Designing a nanobody against acetaldehyde dehydrogenase

The target is acetaldehyde dehydrogenase from Bacillaceae: MTEKIIATNEALALIALLREKYGPIVFIQSAGCCDGTAPMCFLEGDFYLGSRDKLIGHIGDVPYYMHESMMPMWEGMQLVLGVSEGRGASFSLETREDKGFTLVAKKIKN

The starting nanobody, numbered sequentially along its chain, is: EVQLVESGGGLVQAGGSLGLSCSASGLIFSESFNGWYRQAPGKQREFVARISPKGITLYADTVKGRFTISRDNAKNTVYLQMNSLKPEDTAVYYCSSARIGGGDYWGQGTLVTVSS

Here is the predicted structure of the unmutated complex.
Amino acid sequence: MTEKIIATNEALALIALLREKYGPIVFIQSAGCCDGTAPMCFLEGDFYLGSRDKLIGHIGDVPYYMHESMMPMWEGMQLVLGVSEGRGASFSLETREDKGFTLVAKKIKN
Amino acid sequence: EVQLVESGGGLVQAGGSLGLSCSASGLIFSESFNGWYRQAPGKQREFVARISPKGITLYADTVKGRFTISRDNAKNTVYLQMNSLKPEDTAVYYCSSARIGGGDYWGQGTLVTVSS
């Protein structure tokens, strides 16, 4: 079975930086936000996971959660976590490093 | 409608202290990331401090050890205690609130001037 979510080398490097600077982290992709389907990165323990937040995989030992309402949309797809230049007042950790995490879906063959 | 209102800004001498507060209506702070940003003239808005829904705090390196963020969920209010103030802390301070899966909200700002 192909992993549901994987990361580019650039994303892995940014994750390592954030973990070193801020400690253990977690990813969450919520439903219906103004940020759309963008992943968000927070400290482990920053917030309460709801019963509808489902673990869809790990990037290394970093868990990645997605709200269940989004899961049918990604059926049959592999998600790739990447990095872009980002800016803003968002509380996602990587924006404090002038970066943004990105998510690209690839259709799984067949 | 969500409203965030800052108060407590003013003029203070270097080395002094000042407490800011931010009250919300139309939003429940206990379910939000709450924080402070600041903007000095001619500069981009920068992160100061935030407190997570579970109460975990983060600070900008430039304010660690001098500033303390706290939240009173019963009053729907977040506070920023600023000690050992420097002229470089002069800025308009903005309260901000954000929820996972929701929008970001901002106050109108309160001016803090630190004189040498």

Every structure and outcome here is a computed prediction, and none has been tested by experiment.

Is binding better after L58→I + I100→T in the binder, or not? It is predicted to be far worse, so the starting design remains our reference, the best design so far. There, binder L58 rests against target L43, and binder I100 sits among target I28, M40, F42 and F47. The variant cannot be placed reliably on the target. A small, polar threonine probably suits that greasy patch poorly, but either replacement could be responsible.

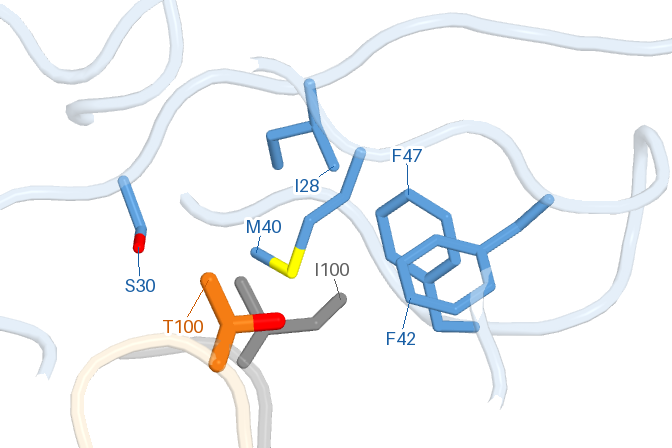
I100→T laid onto the earlier pose, with the old side chain gray, the new one orange, and target I28, M40, F42 and F47 blue. Throughout, dashed lines are the polar contacts of just the one model drawn; the text counts only contacts that most of the models share.

What is the verdict on L58→I alone? Strongly detrimental to predicted binding. The isoleucine, in the binder's CDR2 loop, still meets target L43 and also reaches target R96, while binder F33 picks up target F47. These contacts do not explain the loss, though branching closer to the backbone may fit badly here.

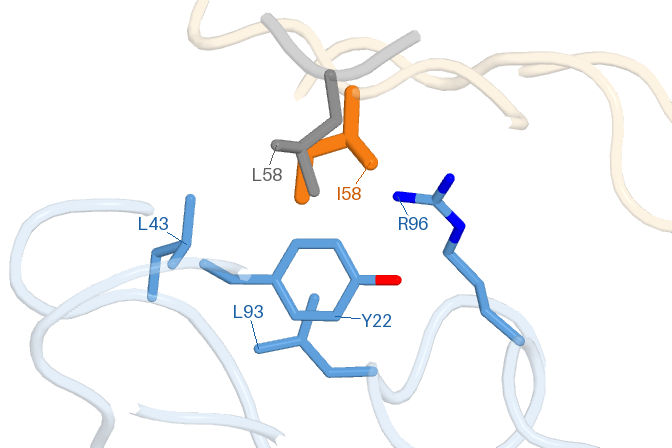
L58→I beside target Y22, L43, L93 and R96.

Is the nanobody a worse binder after R50→H than the reference is? Yes, it is predicted to bind far worse. Binder R50, in CDR2, forms a salt bridge with target D46 and lies against target F91. With histidine, no dependable pose emerges. Being shorter and mostly uncharged, it probably cannot sustain that bridge.

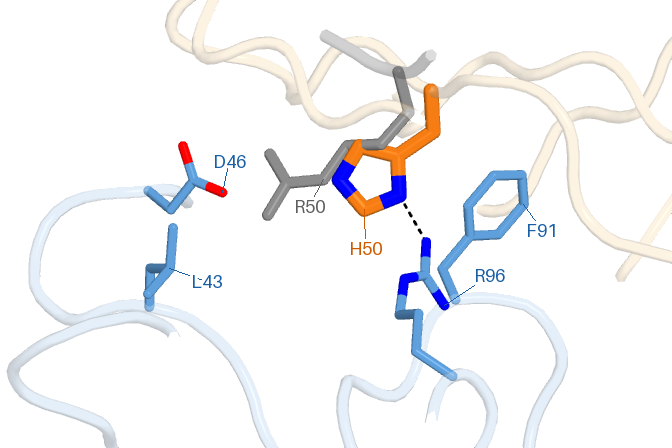
R50→H with target L43, D46, F91 and R96.

Should P53→F + G102→L be avoided? Yes, predicted binding drops steeply. In the reference, binder P53 in CDR2 touches target F47, while binder G102 in CDR3 has no lasting contact. The variant's placement is uncertain. Proline restricts a backbone and glycine frees it, so replacing either could reshape a loop.

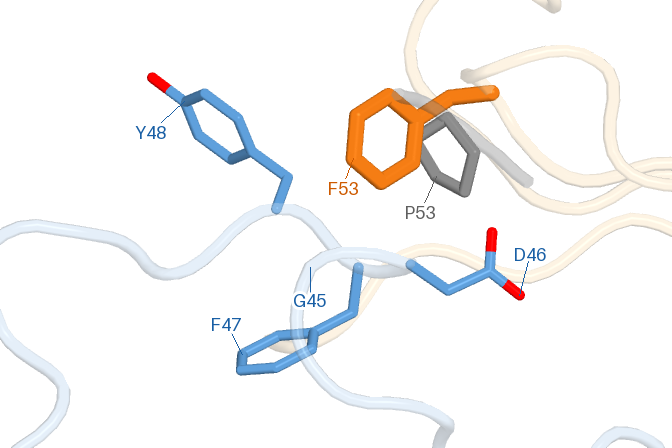
P53→F near target G45, D46, F47 and Y48.

Is the S96→V + G101→R variant a poorer binder than the reference? No, it is predicted to be a better one, and it becomes the reference. Both replacements lie in CDR3. Valine keeps the serine's contact with target F91 and offers that ring a more hydrophobic partner. Binder G101 had a backbone hydrogen bond to target S30; the arginine instead lies against target A31 and H67 and forms a salt bridge with target D53. Either replacement may account for the gain, which comes even though binder I100 loses target F42.

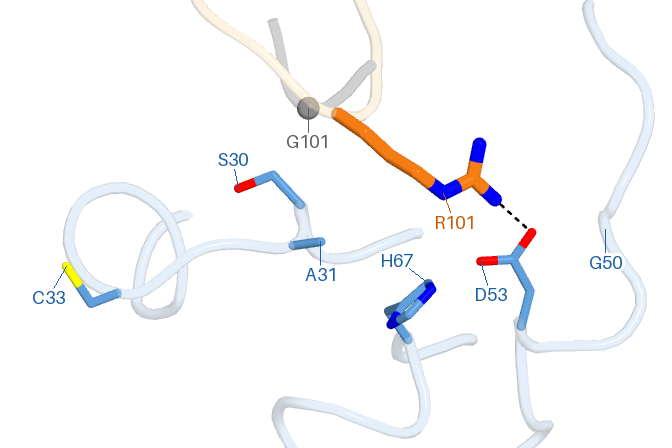
G101→R among target S30, A31, D53 and H67.

Does I56→E + R101→W disrupt association with the target? Yes, modelled association is badly disrupted. Tryptophan gives up the salt bridge, although it touches target I28, D53, M66 and H67 and makes a backbone hydrogen bond with target A31. In CDR2, binder I56 only grazed target L43, G45 and D46, and glutamate still grazes the latter two, bringing like charges together. Binder L58 also loses target L43, and binder I100 loses target M40. Repulsion or the bulky ring could be the cause.

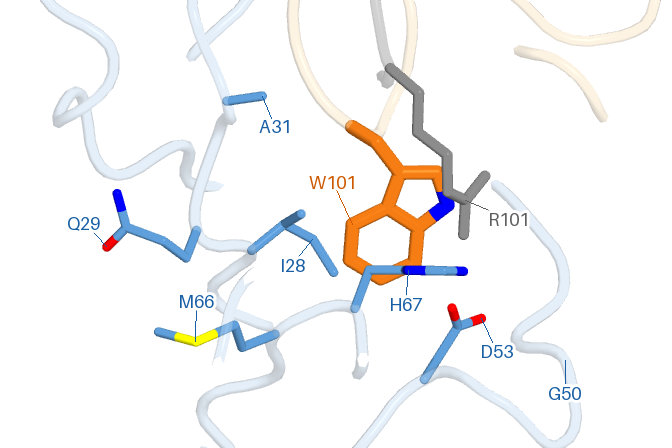
R101→W among target I28, A31, D53, M66 and H67.

Does binding improve with L58→A + V96→W, or not? It does not: the prediction is much worse, with no trustworthy pose. Alanine is probably too short to reach target L43 as leucine did, and tryptophan may crowd target F91 where valine fitted. We cannot separate the two effects.

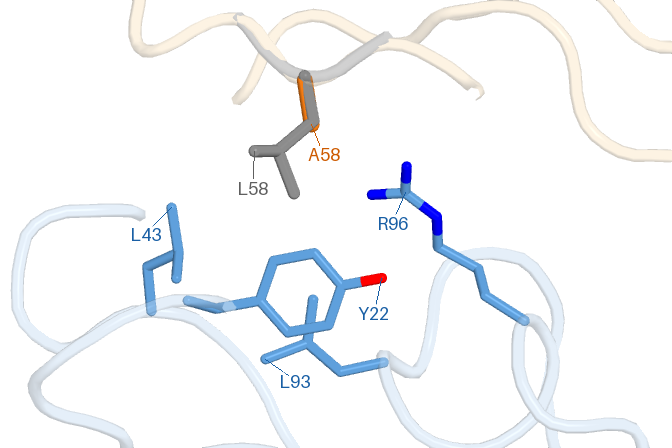
L58→A laid onto the earlier pose, near target Y22, L43, L93 and R96.

How should we judge P53→Y + D104→S? As highly detrimental to predicted binding. Tyrosine keeps the proline's contact with target F47, adds target D46 and Y48, and hydrogen bonds to the Y48 backbone. In CDR3, serine bonds to target S90 as aspartate did. However, binder S52 loses its hydrogen bond to the side chain of target D46, and binder K54 loses its backbone bond to that residue. Those bonds may be worth more than the added contacts.

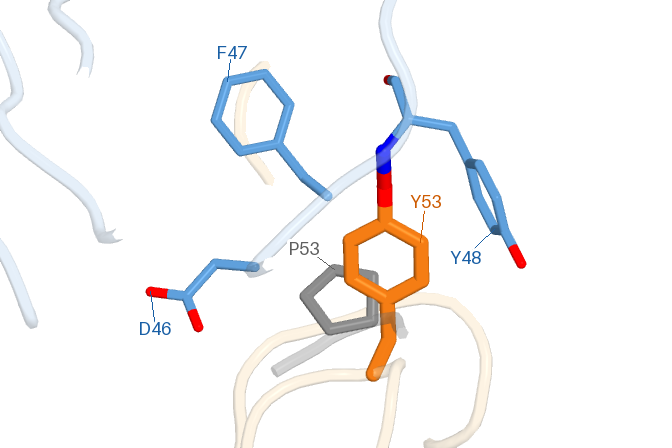
P53→Y beside target D46, F47 and Y48.

Does K54→R + R101→Y leave us with a worse binder than the reference? No, it is predicted to bind better, and both replacements are carried forward. In CDR2, arginine keeps the lysine's backbone bond to target D46 and its contacts with target D46, F47 and Y48. Tyrosine trades the salt bridge for a hydrogen bond to target D53, retains target A31 and H67, reaches target I28 and bonds to the H67 backbone. Binder Y37 also gains a bond to the backbone of target S90. A ring with a polar tip seems suited to this mixed surface, though neither replacement is tested alone.

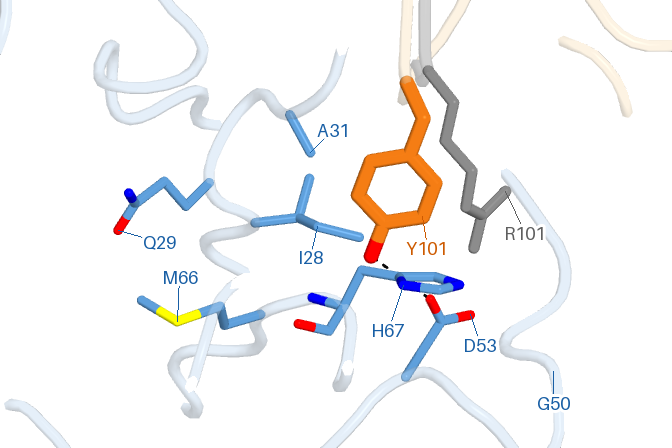
R101→Y among target I28, A31, D53 and H67.

Should we steer clear of N34→P + L58→Y? Yes, computed binding falls sharply. Binder N34, in CDR1, only brushed target F91, and proline makes no consistent contact. Tyrosine at 58 leaves target L43 for target F91, S92 and R96, and the whole binder shifts. Some contacts appear, but binder F33 loses target D46 and binder Y37 loses target S90. The larger ring or the proline's backbone constraint could drive that movement.

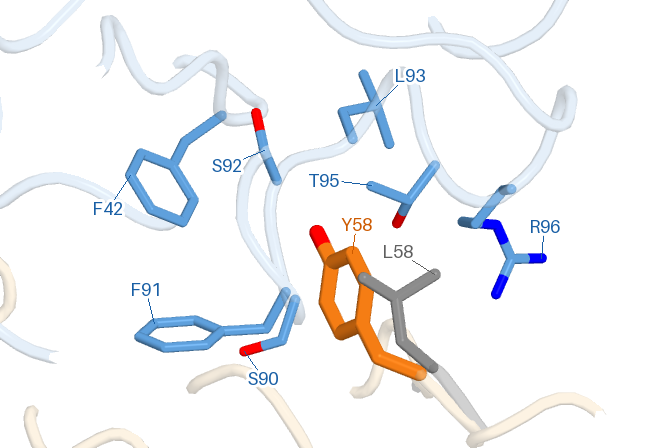
L58→Y near target F91, S92 and R96, with the old binder laid onto the new pose.

Is the P53→N + Y101→Q variant a poorer binder than the reference? Yes, a far poorer one is predicted. Asparagine still touches target F47. Glutamine, however, exchanges all the tyrosine's contacts for a hydrogen bond to the backbone of target Q29, and binder Y37 again loses target S90. The missing ring is a plausible cause, but removing proline may also loosen CDR2.

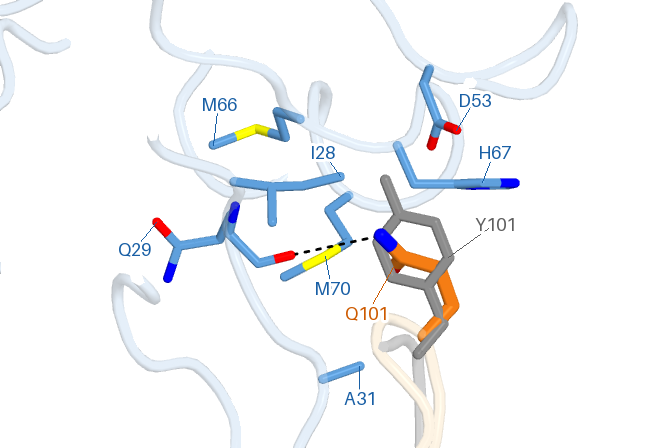
Y101→Q among target I28, Q29, A31, D53 and H67.

Does S52→R + R54→K interfere with association? Yes, predicted association suffers severely, and no convincing pose is found. Binder S52, in CDR2, hydrogen bonds to both the backbone and the side chain of target D46. Lysine at 54 made the same contacts as arginine in earlier references, so suspicion falls on position 52, where a long arginine probably cannot fit as serine does.

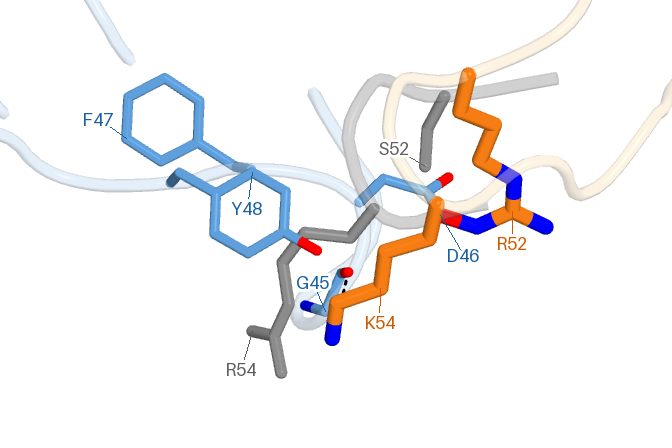
S52→R + R54→K beside target G45, D46, F47 and Y48.

Is binding better after S52→V + L58→N, or not? It is expected to be much worse, and the binder finds no clear placement. Valine lacks the hydroxyl that serine offers target D46, while asparagine puts a polar amide where leucine met target L43. Either mismatch might be enough.

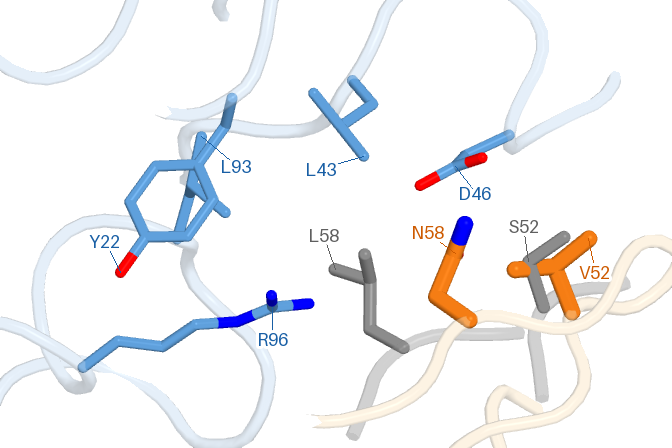
S52→V + L58→N with target L43, D46, L93 and R96.

And the verdict on R99→G? Beneficial to predicted binding, so this variant becomes the reference. Binder R99, in CDR3, had no stable contact, and glycine merely skims target M40 and F42. The larger changes are in its neighbours. Binder Y101 gains a backbone bond with target A31 and contact with target M70, while giving up its packing against target D53 and its bond to the backbone of target H67. Binder D104 gains a bond to the backbone of target S90. Glycine probably lets the loop settle more comfortably.

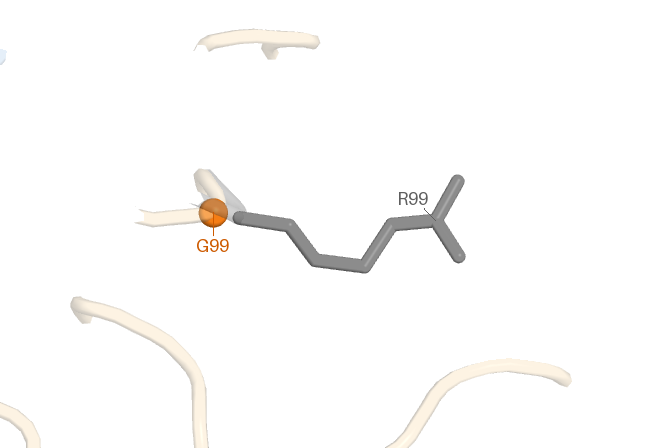
R99→G, with no target residue close enough to be drawn.

Is the nanobody worse than the reference after F33→Y + L58→F? Yes, its modelled binding is far worse, with no reliable pose. Binder F33, in CDR1, nestles against target F42, D46 and F91, where an added hydroxyl may find no room. Phenylalanine may equally be a poor substitute for leucine against target L43, so the blame remains open.

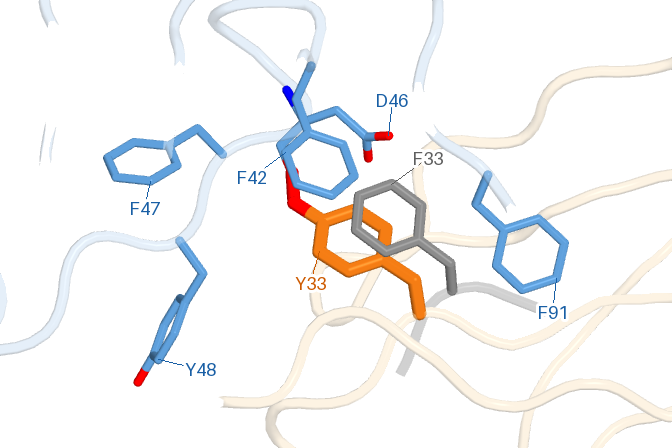
F33→Y among target F42, D46, F47, Y48 and F91.

Is F33→V + P53→R something to avoid? Yes, predicted binding drops a long way, and the pose is unresolved. Valine probably cannot span target F42 and F91 as the ring did, and arginine puts a flexible, charged chain where proline met target F47. Either or both could matter.

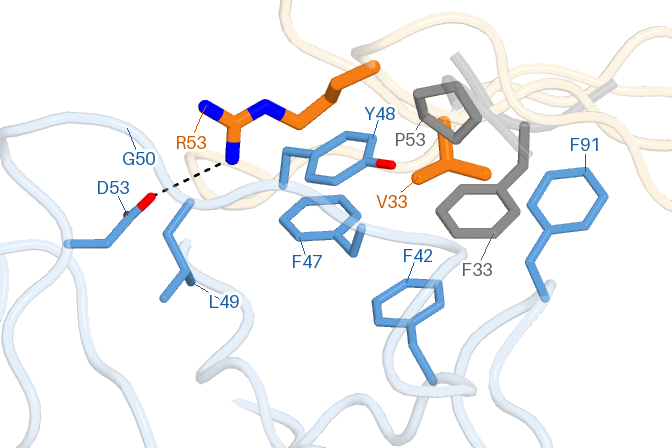
F33→V + P53→R near target F42, F47, Y48 and F91.

Does R50→F make a poorer binder than the reference? Yes, it is predicted to be much poorer, again without a credible pose. Phenylalanine could in principle lie against target F91, but it cannot form a salt bridge with target D46. Together with the histidine result, this suggests that the position needs arginine's charge and reach.

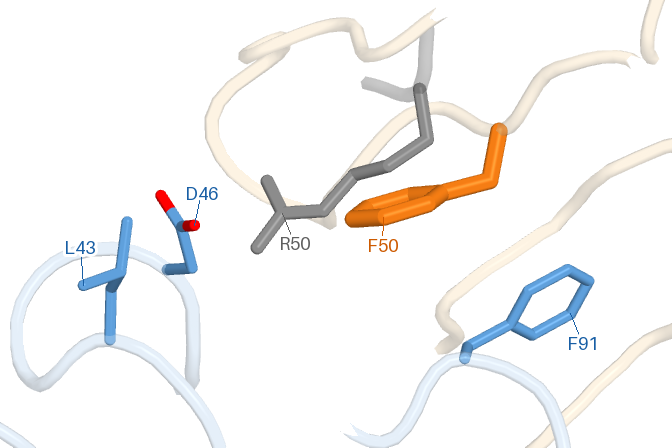
R50→F beside target L43, D46 and F91.

The best design overall carries K54→R + S96→V + R99→G + G101→Y and is predicted to bind far better than the starting nanobody. Its sequence is: EVQLVESGGGLVQAGGSLGLSCSASGLIFSESFNGWYRQAPGKQREFVARISPRGITLYADTVKGRFTISRDNAKNTVYLQMNSLKPEDTAVYYCVSAGIYGGDYWGQGTLVTVSS

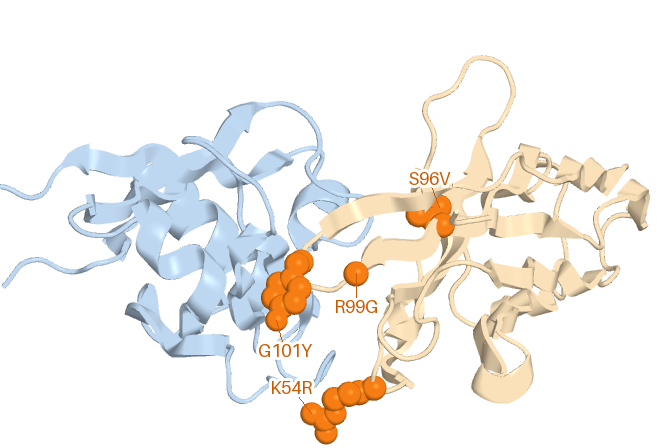
The whole final complex, with the target pale blue, the binder pale orange and the side chains that differ from the start as orange spheres.

What, then, does this target want from a binder? The final interface is modelled with confidence, and the predictions favor a precise polar grip on target D46. Binder R50 supplies the salt bridge, the small S52 supplies hydrogen bonds, and R54 bonds through its backbone. Beside them, binder P53 meets target F47 and may hold the loop in shape.

Around target F91, the predictions favor aromatic side chains at binder F33, Y37 and F47, with compact hydrophobic ones at V96 and A98. They also favor leucine at binder position 58 against target L43, where even isoleucine does far worse. In CDR3, the preferred arrangement is a flexible G99, a hydrophobic I100 against target I28 and F47, and Y101, whose ring meets target I28, A31, H67 and M70 while it hydrogen bonds to target D53. Binder Y37 and D104 add hydrogen bonds to target S90.

The predictions argue most directly against replacing binder R50 or L58. Changes to binder F33, S52, P53 or I100, proline at 34, an acid at 56 and great bulk at 96 also look unfavorable, although each is seen only alongside another replacement. Extra contacts alone are a poor guide: the favored designs adjust CDR3 while keeping the hold on target D46, L43 and F91 intact.